Interviewer: The binder covers a largely helical surface on a helix-turn-helix protein from Rhodobacterales, where leucines lie among charged side chains and loops offer further hydrophobic patches.

The target sequence is: MASFDFKLFRENLLSHMKAKGLKPAQLSKMAGLNPRAVKDIEEERIKNPRIQTVLALEAAMELPFGKLLGKSIDEIDSELLSLLGELDEATQKQLLMTLQSLSSNRTHSL

The starting design, a 75-residue minibinder, is: SQSARNVRRALEILNDPSLSDAEKRRQVKEILDQDDMAALMFEVYLLMASLIEEHGEAGRQEVLRLLREFKKQQQ

The predicted pose of the binder on its target:
Amino acid sequence: MASFDFKLFRENLLSHMKAKGLKPAQLSKMAGLNPRAVKDIEEERIKNPRIQTVLALEAAMELPFGKLLGKSIDEIDSELLSLLGELDEATQKQLLMTLQSLSSNRTHSL
Amino acid sequence: SQSARNVRRALEILNDPSLSDAEKRRQVKEILDQDDMAALMFEVYLLMASLIEEHGEAGRQEVLRLLREFKKQQQ
């Protein structure tokens, strides 16, 4: 139920961007992203942005960590981190894609 | 691994109540910019944590099963 909430993320992003007087391409450049990154989010062409993208946008707008997600991270799971550290890069990239698919497929629209 | 230690340090920084949000972000960014593997791991960890937050202990057990399954596949 409380997976990645793209609509909340998008609304927070656009609200903060407007408050700072930033245009999508300008913010994308400030975050070190391709010029269309923010525009694609605004137009809902991308609904599962990578966490590094979210963090870069927060940094570029000088927002608190997790502000665009509406969540805080407060617990370190040592067992998870240890197991994750045993996976090589290729395997972690495959796991990342699996997790992103699970998180983004929680909507029932259409 | 070295990258797992860097991820742990980044997470500890985020949970440090004595640091401002700006300081947390700067220090975490510094760690992740120096270690691309840690940046990947950090992203994967946050997604797993989000699933666990949504589903609780059952979610945690599913995430652990996936981690062990992917470990087995990489041989």

How are its mutants judged?

Designer: Structures and effects on binding alike are computed by a predictive model, not measured. Each mutant is compared with the incumbent, the best design so far, and its substitutions carry forward only if it takes that place.

Interviewer: What comes of N15L with L47G? In binder helix 1, N15 touches target D74; in helix 3, L47 rests against target L99 and Q100.

Designer: The modelled interface improves, making this the incumbent. L15 lies along the target loop from I73 to I76, while G47 only grazes the target. Leucine probably suits the loop's isoleucines, though this pair cannot assign the credit.

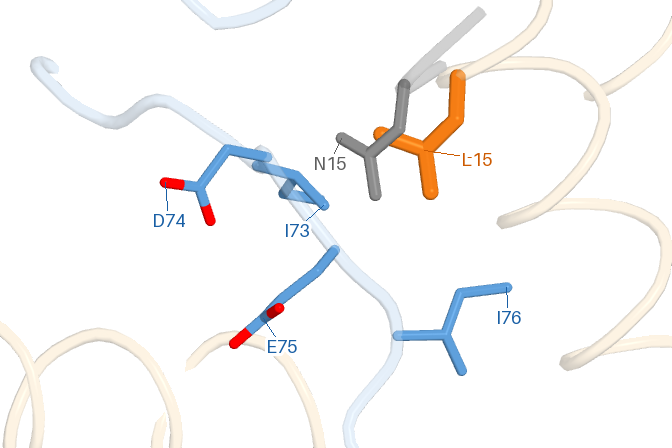
N15L beside target I73 to I76, with the old side chain gray, the new one orange and target residues blue. Only one of the repeated predictions is pictured each time, with dashes for its possible hydrogen bonds; the text goes by what most predictions agree on, which may be fewer bonds.

Interviewer: And L15R with Q74L? L15 covers that loop, while Q74, in helix 4, hydrogen-bonds to target T91 and the backbone of E86 and D88.

Designer: Predicted binding is weaker. R15 keeps only target I76, and L74 touches target L87 but cannot make those hydrogen bonds. Either loss could be responsible.

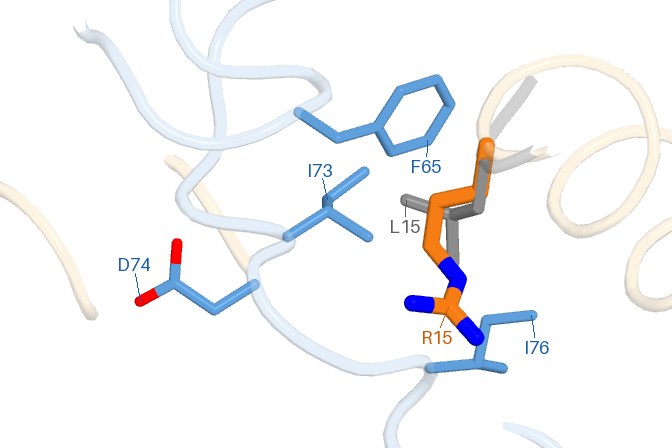
L15R near target I73, D74 and I76, with the old binder laid onto the new pose.

Interviewer: How about L46I and R60K? L46 contacts target I51 and I73, and R60 forms salt bridges with target D77 and E79.

Designer: They are predicted to be tolerated, and the incumbent stays. I46 retains target I73, while K60 bridges to target D77 and touches L80. The contacts given up seem dispensable here.

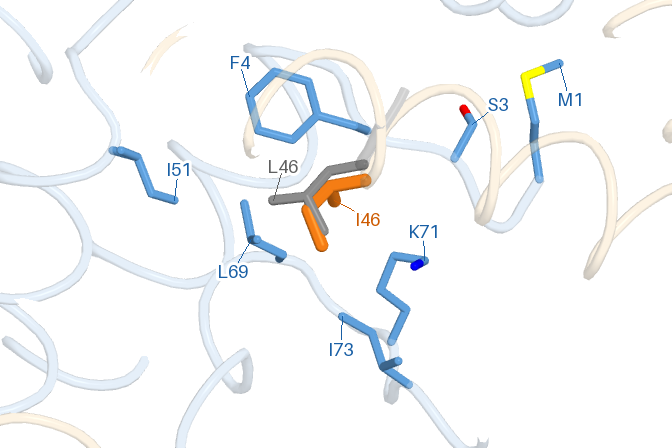
L46I near target I51 and I73.

Interviewer: What does R25Y do? R25, in helix 2, touches target E58, A59, P64 and F65, and hydrogen-bonds to the neighbouring target backbone.

Designer: It brings a predicted gain and is carried forward. Y25 lies against target L55, A56 and A59. The benefit may come as much from removing a long, charged side chain near this nonpolar patch as from adding a ring.

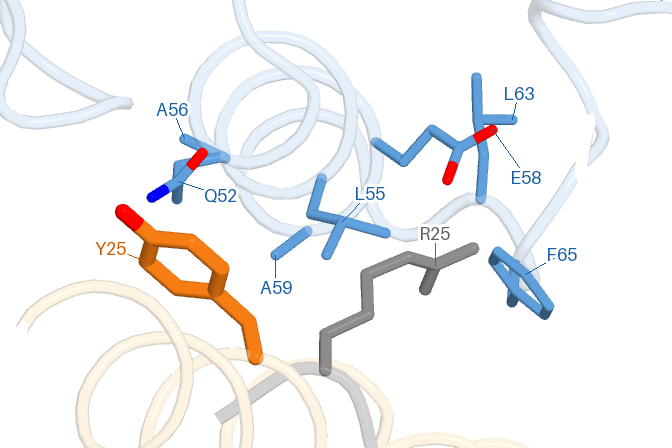
R25Y among target L55, A56, E58 and A59.

Interviewer: Take M37S with I52Y, both in helix 3. M37 rests on target E89 and Q92, and I52 just reaches target L80.

Designer: The modelled interface is about as good, so neither is kept. S37 hardly reaches its partners, while Y52 contacts target L80 and hydrogen-bonds to D77. A loss and a gain may cancel.

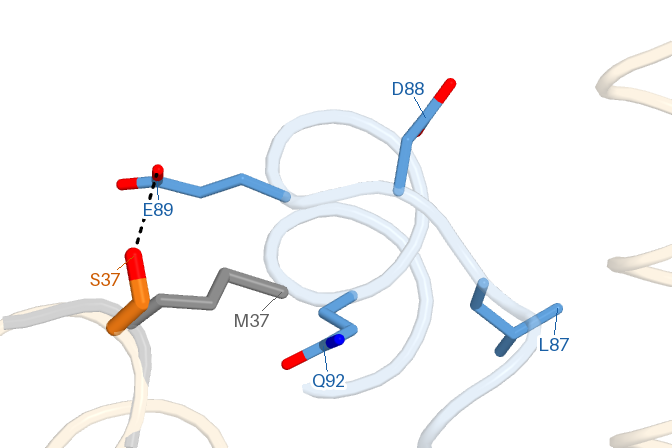
M37S near target E89 and Q92.

Interviewer: What of D21E with E53R? D21 skims the target around E62 to P64; E53 touches target K71 and hydrogen-bonds to the backbone of S72.

Designer: The mutant is level by the score and is set aside. The longer E21 adds packing and a hydrogen bond to target F65's backbone, and R53 keeps the S72 bond. The added contacts bring no evident benefit.

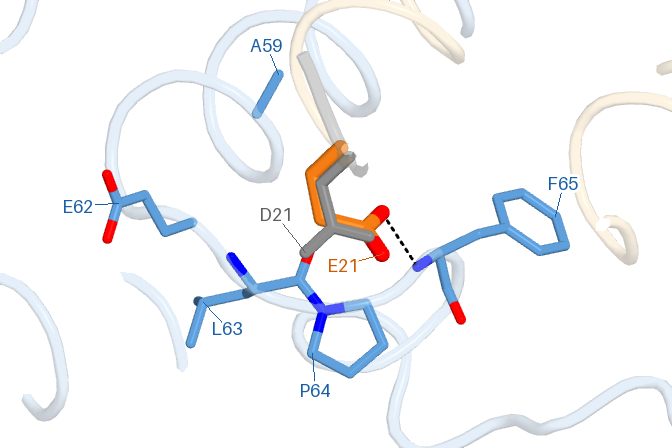
D21E beside target E62 to F65.

Interviewer: And Y25K with V44T? Y25 covers target L55, A56 and A59, while V44 sits among target L84, Q92, L95 and L96.

Designer: The modelled interface deteriorates. K25 shifts toward target E58 and P64, much like the original arginine, and T44 loses target Q92 and L96. Restoring a long cation could be costly, as could placing a hydroxyl among leucines.

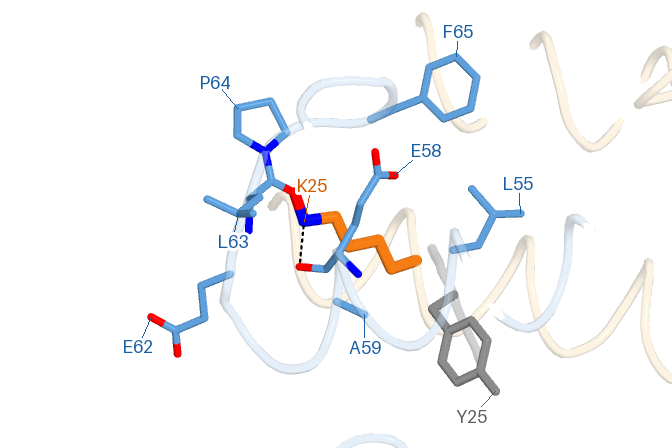
Y25K near target L55, E58, A59 and P64.

Interviewer: Suppose Y25S replaces that same tyrosine, alongside V63A, where the helix 4 valine touches target L80?

Designer: Predicted binding is stronger, and both substitutions enter the incumbent. S25 touches only target A59, and A63 scarcely reaches L80, but binder L14, A22 and K29 gain contacts with target I73, E62 and L55, respectively. Smaller side chains may let their neighbours settle against the target, though neither substitution is isolated.

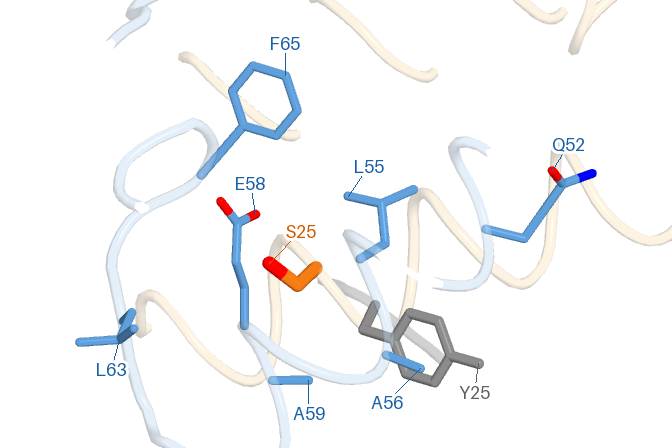
Y25S near target L55, A56 and A59.

Interviewer: How do A39R and G59Y fare? A39 lightly brushes target I51 and Q52, and G59 has no lasting target contact.

Designer: The predicted loss is large. R39 touches target Q52 but brings its positive charge close to target R50, and binder helix 2 loses contacts. Repulsion is a plausible cause, although Y59, still without a target partner, might disturb the binder itself.

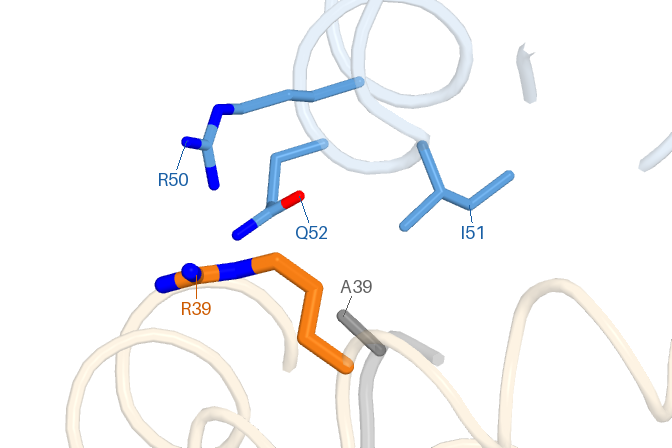
A39R beside target R50, I51 and Q52.

Interviewer: What about L11W with F42L? L11 meets target I76, and F42 meets target I51 and F65.

Designer: That mutant is inferior by the score. W11 adds target F65 and I73 and a hydrogen bond to D74's backbone, but L42 loses F65 and binder L15 loses I76. Tryptophan may crowd its neighbour, or the ring at 42 may be missed.

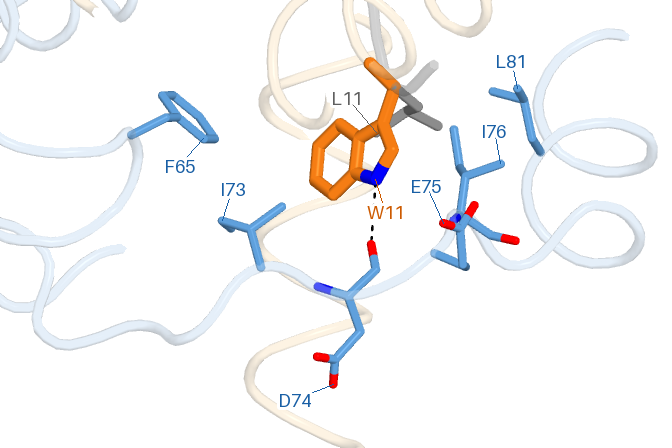
L11W among target F65, I73, D74 and I76.

Interviewer: And L14F alone? L14, in helix 1, lies against target F65 and I73.

Designer: It is predicted to be damaging. F14 keeps both partners, but binder F42 and L46 lose contact with target F65. The larger ring seems to disrupt packing shared among several binder residues.

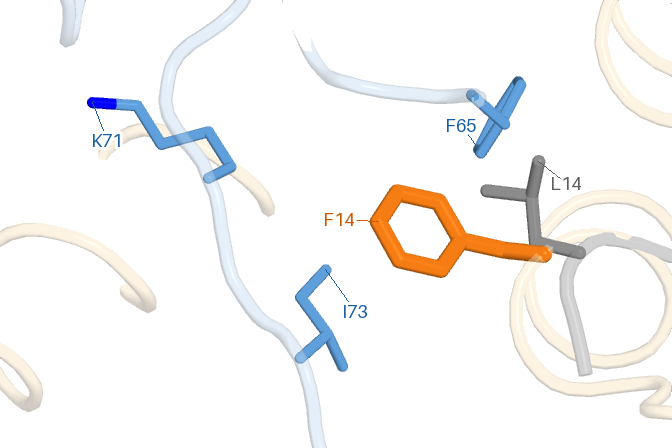
L14F beside target F65, K71 and I73.

Interviewer: Consider L40T with M48I. L40 touches target Q92, K93 and L96, and M48 touches target L80.

Designer: Predicted binding hardly changes, leaving the incumbent in place. T40 keeps only Q92, and I48 still meets L80. The leucine's wider reach appears unnecessary in this combination.

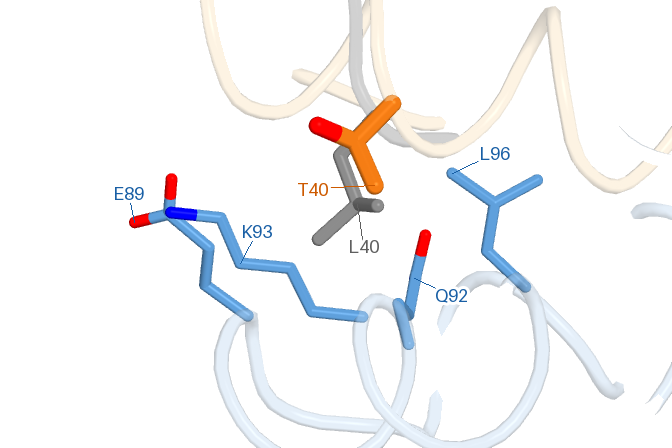
L40T near target Q92, K93 and L96.

Interviewer: What happens with E62L, at a binder helix 4 position with no consistent target contact?

Designer: It is neutral by the score and is not kept. L62 only brushes target L102, probably burying too little surface to matter.

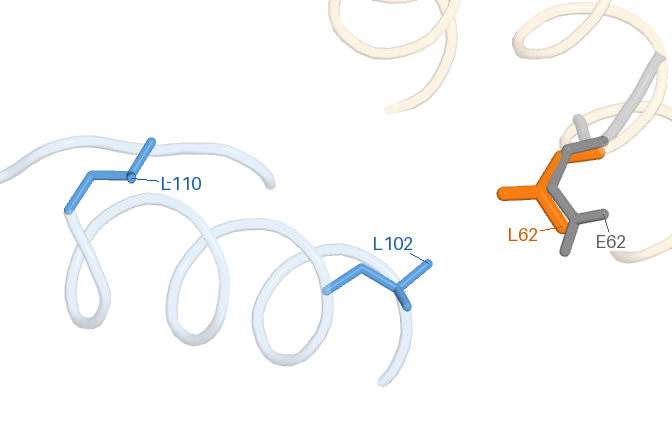
Binder E62L with target L102 and L110.

Interviewer: And K29L with A49Q? K29 lies across target Q52, L55 and A56, while A49 grazes target I73.

Designer: The pair is predicted to be tolerated, without displacing the incumbent. L29 keeps the same partners, suggesting that lysine serves here through its hydrocarbon stem. Q49 only skims target D77 and L80.

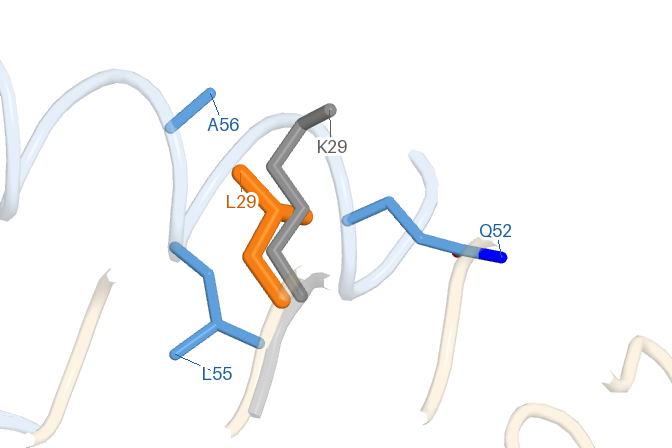
K29L against target Q52, L55 and A56.

Interviewer: How about L15Y with E54Q? L15 spans target I73 to I76, and E54 forms a salt bridge with target R106.

Designer: The modelled interface deteriorates sharply. Y15 touches target D74 and E75 but neither isoleucine, and the uncharged Q54 loses the bridge. Lost hydrophobic packing and lost charge pairing may both contribute.

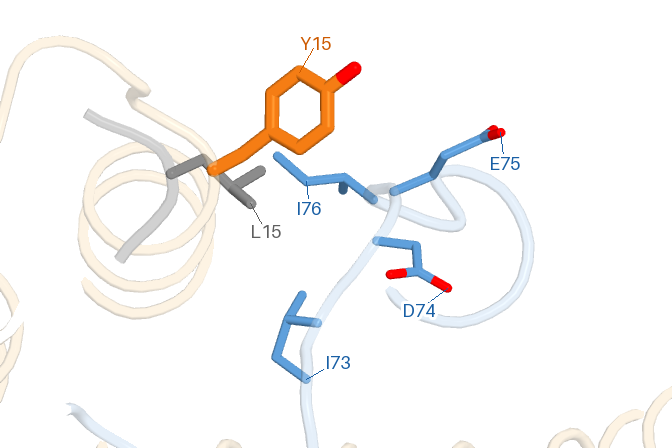
L15Y beside target I73 to I76.

Interviewer: What does L15A do by itself, against that same loop?

Designer: Predicted binding weakens. A15 makes no stable target contact, and binder L14 loses target I73, although L11 picks it up. This isolates position 15 and suggests that leucine's reach matters.

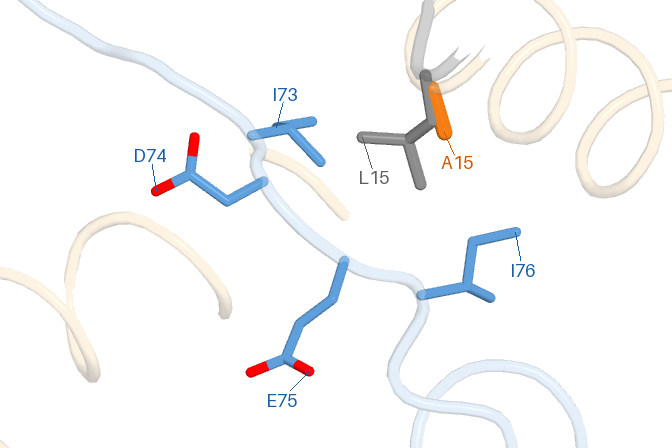
L15A beside target I73 to I76.

Interviewer: And S25A with M41N? S25 touches target A59, and M41 lies on target L84 and Q92.

Designer: Together they give a predicted loss. A25 moves to target L55, which binder K29 gives up. N41 keeps L84 and hydrogen-bonds to Q92. That bond may not repay the cost of putting an amide against leucine, but either substitution could be at fault.

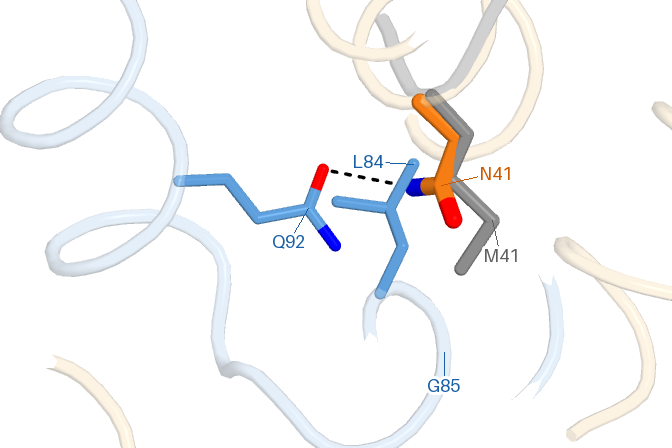
M41N near target L84, G85 and Q92.

Interviewer: What of L11Y with L15F? Both leucines touch target I76, and L15 also covers I73 to E75.

Designer: This mutant is far inferior by the score. The rings keep the same partners, so their own contacts do not explain it. Binder R8 loses its hydrogen bond to target S78, and L14 loses target I73, hinting that the bulk unsettles helix 1.

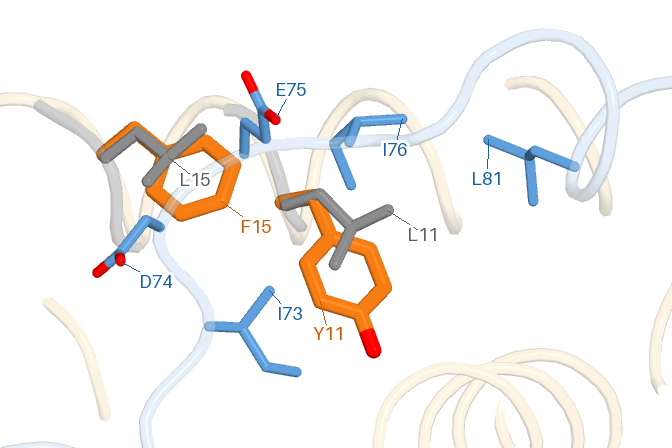
L15F and L11Y near target I73 to I76 and L81.

Interviewer: And L67Y? L67, in helix 4, nestles against target L80, L83 and L84.

Designer: The substitution is predicted to be damaging. Y67 keeps target L83, reaches L87 and hydrogen-bonds to E86, but leaves L80 and L84. Leucine probably fits this hydrophobic cluster better than a long ring with a polar tip.

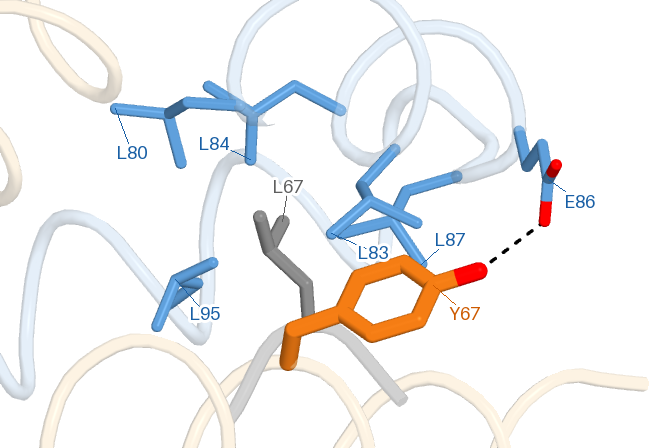
L67Y among target L80, L83, L84, E86 and L87.

Interviewer: Which design ranks highest overall?

Designer: The one carrying N15L, R25S, L47G and V63A, which is far superior to the start by the score and has a confidently predicted interface.

Its sequence is: SQSARNVRRALEILLDPSLSDAEKSRQVKEILDQDDMAALMFEVYLGMASLIEEHGEAGRQEALRLLREFKKQQQ

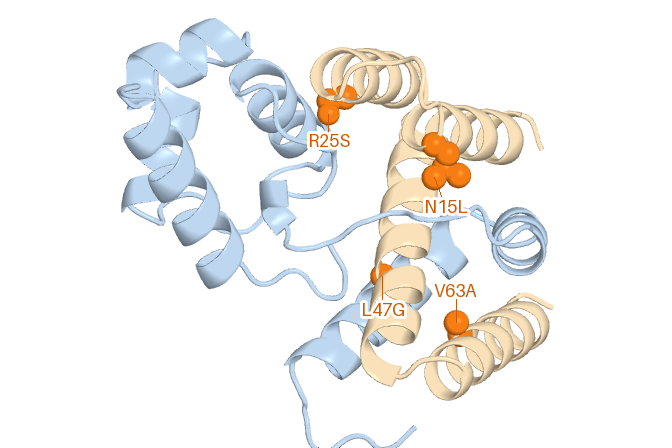
The final complex, with the target pale blue, the binder pale orange and side chains that differ from the start as orange spheres.

Interviewer: So what does this target want from a binder?

Designer: The predictions favor medium-sized aliphatic side chains on its hydrophobic patches. The clearest cases are binder L15 on the target's I73 to I76 loop, L14 against target F65 and I73, and L67 against target L80, L83 and L84. Paired substitutions suggest, less firmly, keeping binder L11, M41, F42 and V44 for nonpolar packing, E54 for its salt bridge and Q74 for its hydrogen bonds. Small residues at binder positions 25, 47 and 63 suit the best design, though each arrives with another change.

The predictions disfavor aromatic bulk at binder positions 14 and 67, and probably at 11 and 15. They also caution against a long cation at 25, or a positive charge at 39 beside target R50. A new contact is best judged together with what the neighbouring residues lose.